Biochemist: A lone tryptophan sits among the hydrophobic residues of this site on our target, a bacterial virulence protein.

The target sequence is MSLFIDHVVITVTDINKSIHFYSNILGMELQEFLSTTDNEKRKSLKFGTQKINLHEASKPFKPHAHNPLPGTMDICFLSEINVNDWIKIFDKFDIKIEDGPVIKTGANGTIKSIYVRDPDKNLIEISNQNY

The starting minibinder, 83 residues long, is SINEEGLSPAERHEARQAYFQRNANRVLVIQIDLEEEGRGGLRGEALFRAIKVRFKKKEPEVSDARLRAVIRNVNANIRRHNQ

A model of the two together, with the target as the first chain:
Amino acid sequence: MSLFIDHVVITVTDINKSIHFYSNILGMELQEFLSTTDNEKRKSLKFGTQKINLHEASKPFKPHAHNPLPGTMDICFLSEINVNDWIKIFDKFDIKIEDGPVIKTGANGTIKSIYVRDPDKNLIEISNQNY
Amino acid sequence: SINEEGLSPAERHEARQAYFQRNANRVLVIQIDLEEEGRGGLRGEALFRAIKVRFKKKEPEVSDARLRAVIRNVNANIRRHNQ
């Protein structure tokens, strides 16, 4: 099987707050493009070989999830930056650490994780492999 | 460092962007550490040199020119947050 996640969609209440969180704080690359289907501007956040597409809750692009609602995502990012350094970054930007550092089971073995909330209260886990 | 062998032009762009993003996070951490040490007022060349000493321990192959570009990006992001 050669499936890989190319992208996921998050539904957001304030797209500028989401861009600030994922781009300015987490360091993802903001991309804008014109959709070939409806000629509307779309925004995405590129990281590694994947992206997050942003849909506004007031008008989610079709097709969409059955319940395209803010706050429904729970996602883990692996990082080469130590979670203790992420704690410093989050403290600088007034983002509360909800939990961790704690040891969890990742897809490819044990990980050391911290948890924060994005602007829509999606649960964001940032983890180190091989701690 | 980036291994670009065998990559298409689009794949090379993606690798360079991921590399830049990691370097930006490292610079941000260094700047936070400098602030905690009472050195948050450093500007210009003094700031660059203080960052370079710590940054090169992790990324010895990153050129001075590239590091300066990363620092400018990080500083711009901090300013946008504080507005």

How are swaps in the binder judged?

Structural biologist: Each is made on the best design so far and compared with it. Both the structures and the effects at their interface are computed, not measured.

Biochemist: Good or bad for binding: N25H?

Structural biologist: Very bad, by prediction. N25, on the binder's first helix, rests against target I81 and that tryptophan, W86. Histidine cannot be placed reliably, so crowding by its ring is only a guess.

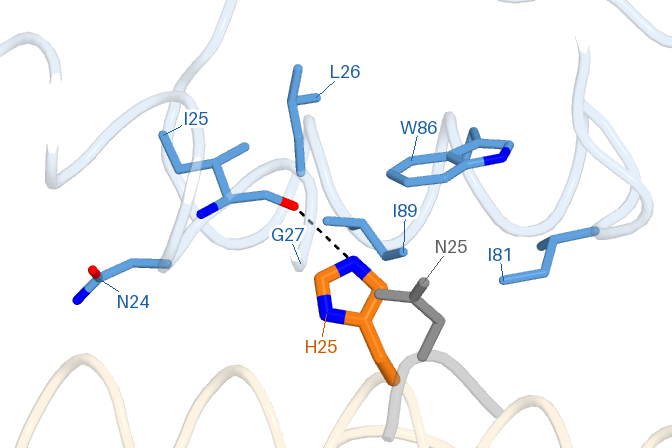
N25H near target I81 and W86, with the old side chain gray, the new one orange and target residues blue. Dashes in these pictures mark polar contacts in a single prediction; only those that persist from model to model count as bonds in the text.

Biochemist: Would N77R be a gain or a loss?

Structural biologist: A large predicted gain, and it is carried forward. On the binder's third helix, asparagine touches and hydrogen-bonds to target N24. Arginine still touches it and bonds to the backbone of both N24 and I25, probably helped by its reach and multiple donors. Elsewhere, binder N25 gains a bond to the target's L26 backbone, while binder Q21 loses one to G27.

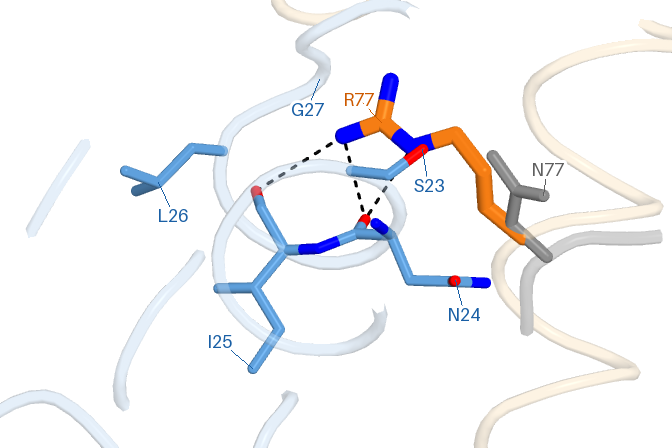
N77R with target N24 and I25.

Biochemist: Is E35Q deleterious to binding?

Structural biologist: No, it is modelled as neutral, so E35 stays. Its salt bridge from the first helix to target K92 becomes a hydrogen bond, which apparently serves as well.

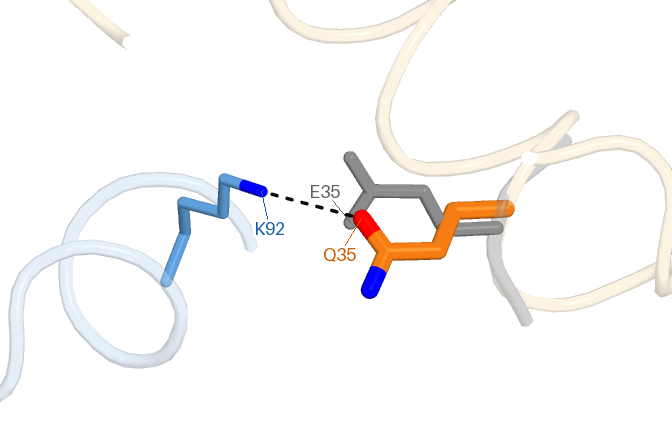
E35Q beside target K92.

Biochemist: Is I32W expected to increase affinity?

Structural biologist: No; a large decrease is expected. Isoleucine, on the first helix, nestles against target K88, I89 and K92. Tryptophan keeps only the lysines, perhaps because its broad double ring fits poorly.

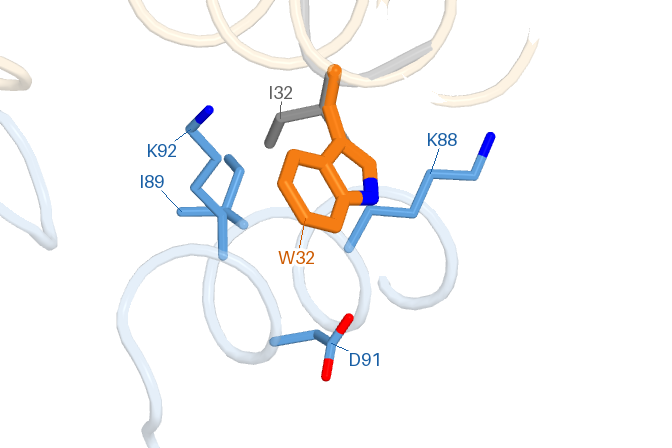
I32W among target K88, I89 and K92.

Biochemist: Is R80S good or bad for binding?

Structural biologist: Neither, in the prediction. This third-helix arginine leans on target N24, whereas serine only grazes H20 and N24. Binder R77 also loses its backbone's bond to N24, at little apparent cost.

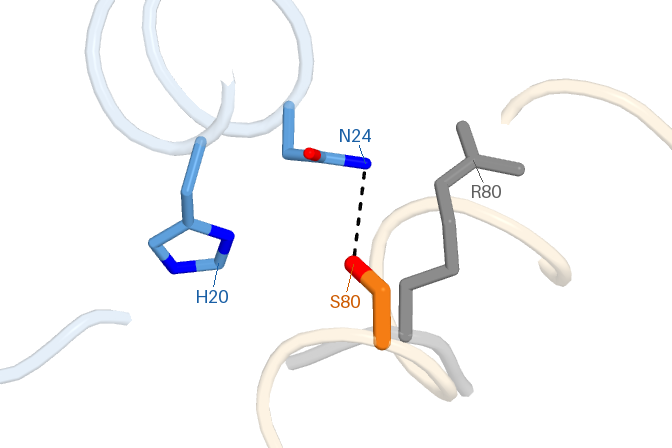
R80S near target H20 and N24.

Biochemist: Would R77S be a gain or a loss?

Structural biologist: A large computed loss. Serine bonds to the target backbone at N24 but seems too short to reach I25. Binder N25 also gives up its bond to target L26.

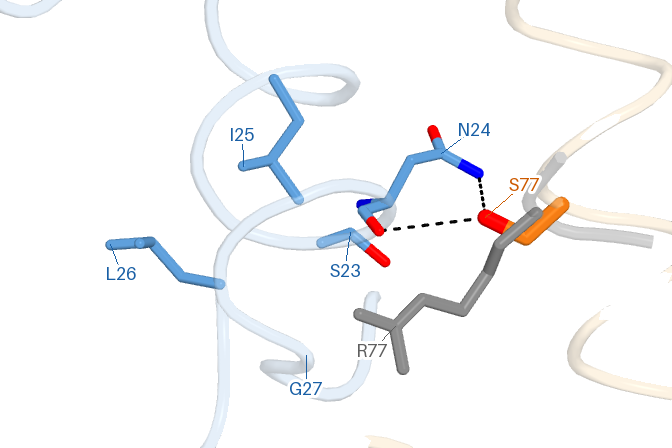
R77S with target N24, I25 and L26.

Biochemist: Is L28F deleterious?

Structural biologist: Yes, it is predicted to be strongly so. Both side chains reach from the first helix to target I89 and F93, so those contacts don't explain it. The ring may displace its neighbours, since binder Q21 and N25 lose bonds to the target backbone.

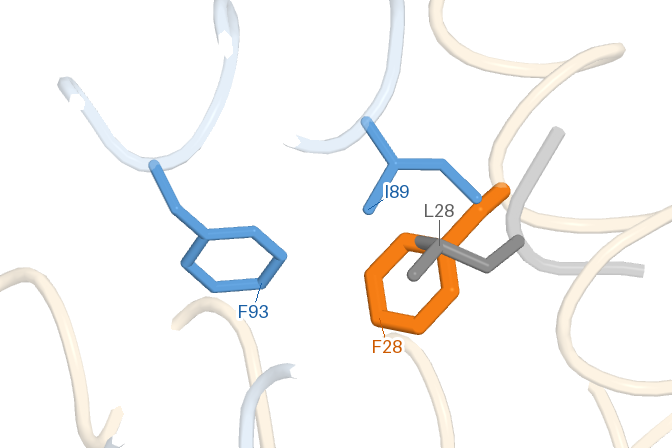
L28F against target I89 and F93.

Biochemist: Should we expect higher affinity from R80K?

Structural biologist: No; essentially no change is expected. Lysine keeps the charge but, like serine, trades packing against target N24 for a glancing approach to H20 and N24. R80 stays, though it seems to contribute little.

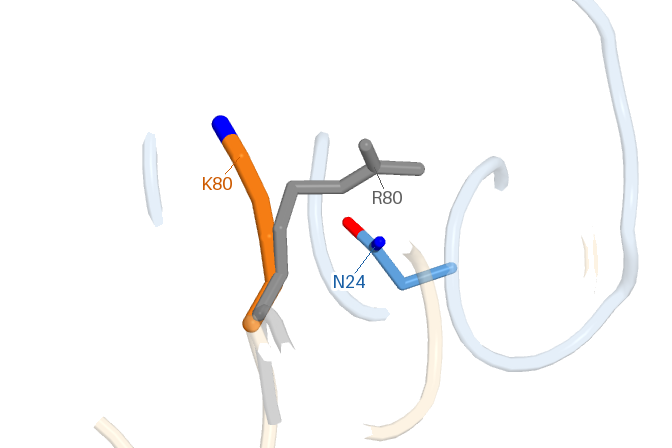
R80K beside target N24.

Biochemist: Good or bad for binding: I32Y?

Structural biologist: Neither, as modelled, so isoleucine remains. Like tryptophan, tyrosine keeps target K88 and K92 and loses I89, so that loss alone cannot explain tryptophan's result. Tyrosine also reaches target D91, which, along with its narrower ring, may compensate.

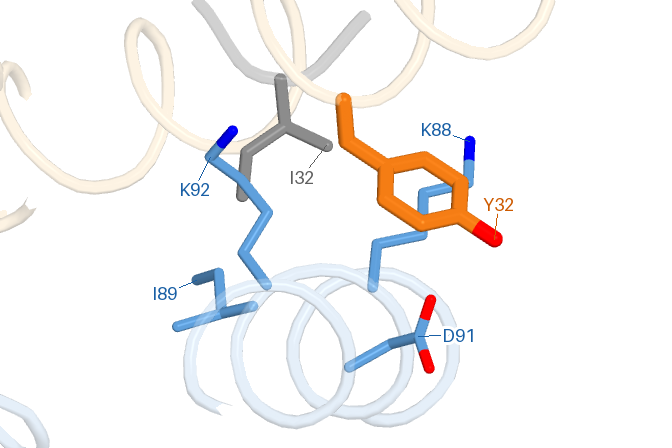
I32Y among target K88, I89, D91 and K92.

Biochemist: Would the next step, R22N, be a gain or a loss?

Structural biologist: Neither one is predicted, and the swap is not kept. This first-helix arginine lies against target E80 and I81 and forms a salt bridge with E80; asparagine just hydrogen-bonds to E80. Binder R26 takes over the salt bridge, possibly making up the difference.

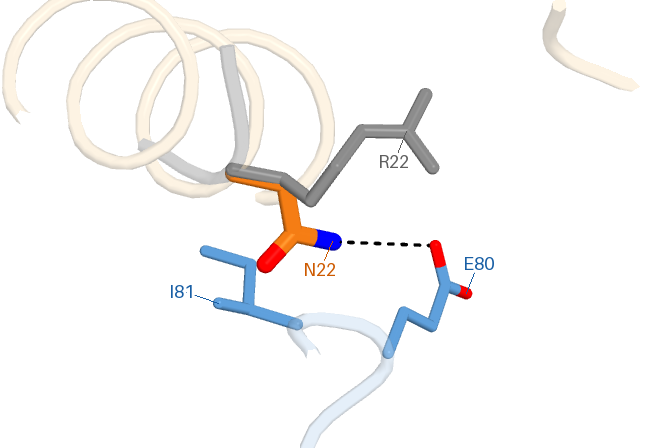
R22N near target E80 and I81.

Biochemist: Is I78E deleterious to binding?

Structural biologist: Yes, severely, in the model. On the third helix, isoleucine's packing against target K92 gives way to a salt bridge, and binder L28 loses touch with target F93. An ion pair seems a poor substitute for nonpolar packing here.

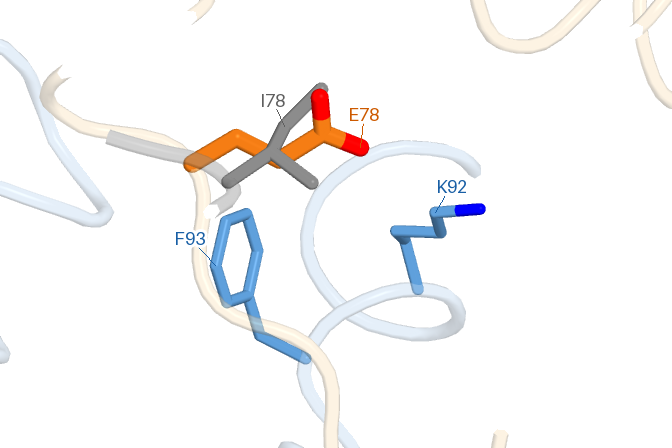
I78E with target K92 and F93.

Biochemist: Is Q21E expected to increase affinity?

Structural biologist: No; a steep drop is expected. In the best design so far, this first-helix glutamine hydrogen-bonds to the target's K46 backbone; glutamate bonds at G48 instead. Glutamine's amide can donate a hydrogen bond and a carboxylate cannot, which may be what matters.

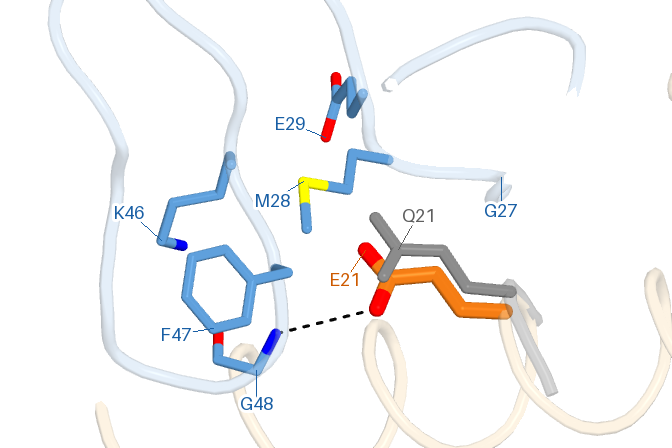
Q21E near target K46 and G48.

Biochemist: Is E14T good or bad for binding?

Structural biologist: Good, by prediction, and it joins N77R in the best design so far. This first-helix position exchanges a salt bridge with target K46 for packing against T49. A compact side chain may pay less in lost water and mobility than glutamate does.

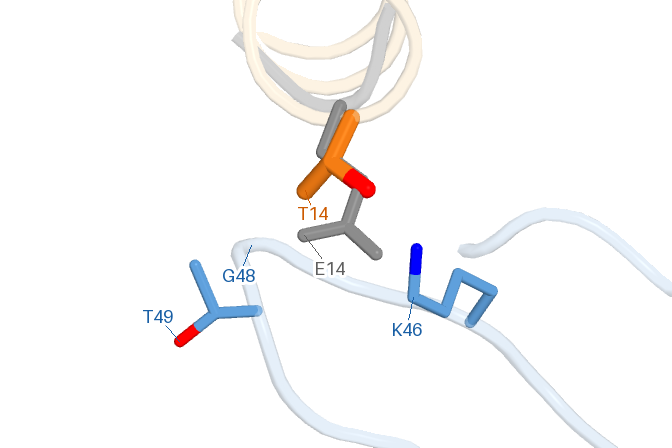
E14T with target K46, G48 and T49.

Biochemist: Would K56A be a gain or a loss?

Structural biologist: Neither, as computed, so lysine stays. The position is on the binder's second helix, where neither residue makes lasting contact with the target.

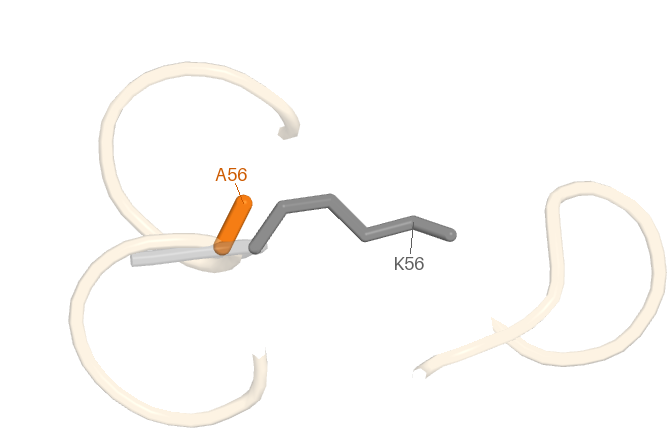
K56A, with no target residue near enough to draw.

Biochemist: Is Q21D deleterious?

Structural biologist: Yes, the predicted harm is large. The bond to the target's K46 backbone disappears, and aspartate merely brushes G27, E29 and K46. Both acids fare badly, suggesting that this spot needs a donor or disfavors negative charge.

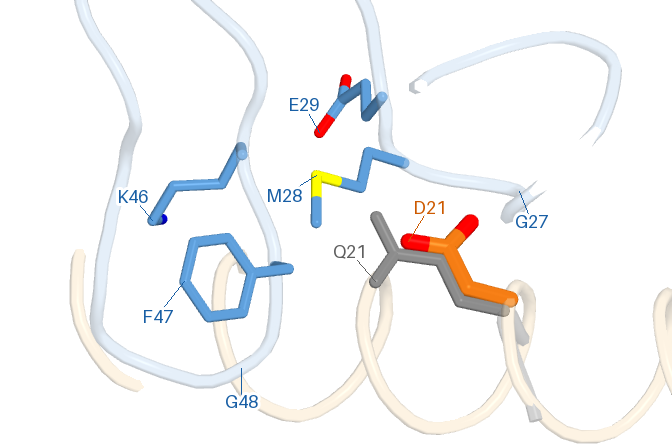
Q21D near target G27, E29 and K46.

Biochemist: Is R77Q expected to raise affinity?

Structural biologist: No; a decrease is expected. Glutamine retains the bonds to target N24 and adds contact with F93, but misses the I25 backbone. Asparagine and serine miss it too, which points to arginine's reach as its advantage.

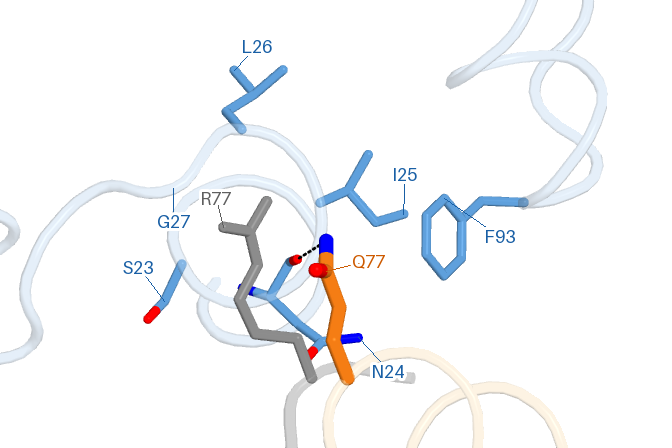
R77Q with target N24, I25 and F93.

Biochemist: Good or bad for binding: R22L?

Structural biologist: Good, in the prediction, and it is kept. By this step arginine touches only target E80, with which it forms a salt bridge. Leucine gives up that bridge but lies against both E80 and I81, while binder R26 leaves I81. Since asparagine was neutral here, the benefit plausibly comes from nonpolar contact.

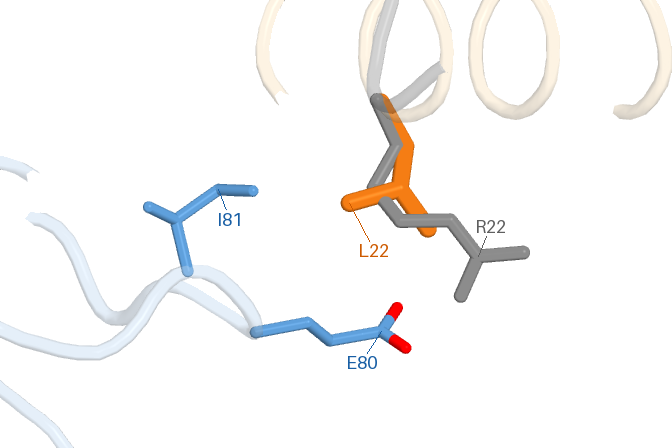
R22L against target E80 and I81.

Biochemist: Which design is best overall?

Structural biologist: E14T/R22L/N77R, predicted to bind far better than the start.

Its sequence is SINEEGLSPAERHTARQAYFQLNANRVLVIQIDLEEEGRGGLRGEALFRAIKVRFKKKEPEVSDARLRAVIRNVNARIRRHNQ

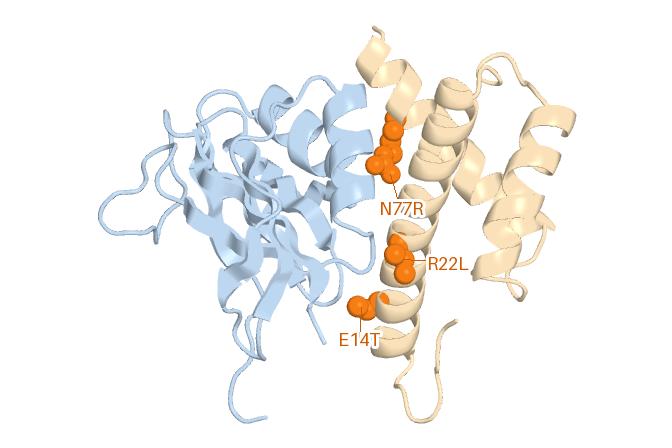
The whole final complex, with the target pale blue, the binder pale orange and the E14T/R22L/N77R side chains as orange spheres.

Biochemist: So what does this target want from a binder?

Structural biologist: The predictions favor hydrogen bonds to its backbone: from a long arginine at binder position 77 to target N24 and I25, from glutamine at 21 to K46, and from asparagine at 25 to L26. They also favor moderately sized aliphatic residues, with binder L28, I32 and I78 covering the target helix that carries I89, K92 and F93. At binder positions 14 and 22, packing by threonine and leucine outranks the original salt bridges.

Binder positions 35, 56 and 80 tolerate the swaps tried, and 32 accepts tyrosine. The predictions argue against acids at 21 or 78, shorter side chains at 77, histidine at 25, phenylalanine at 28 and tryptophan at 32.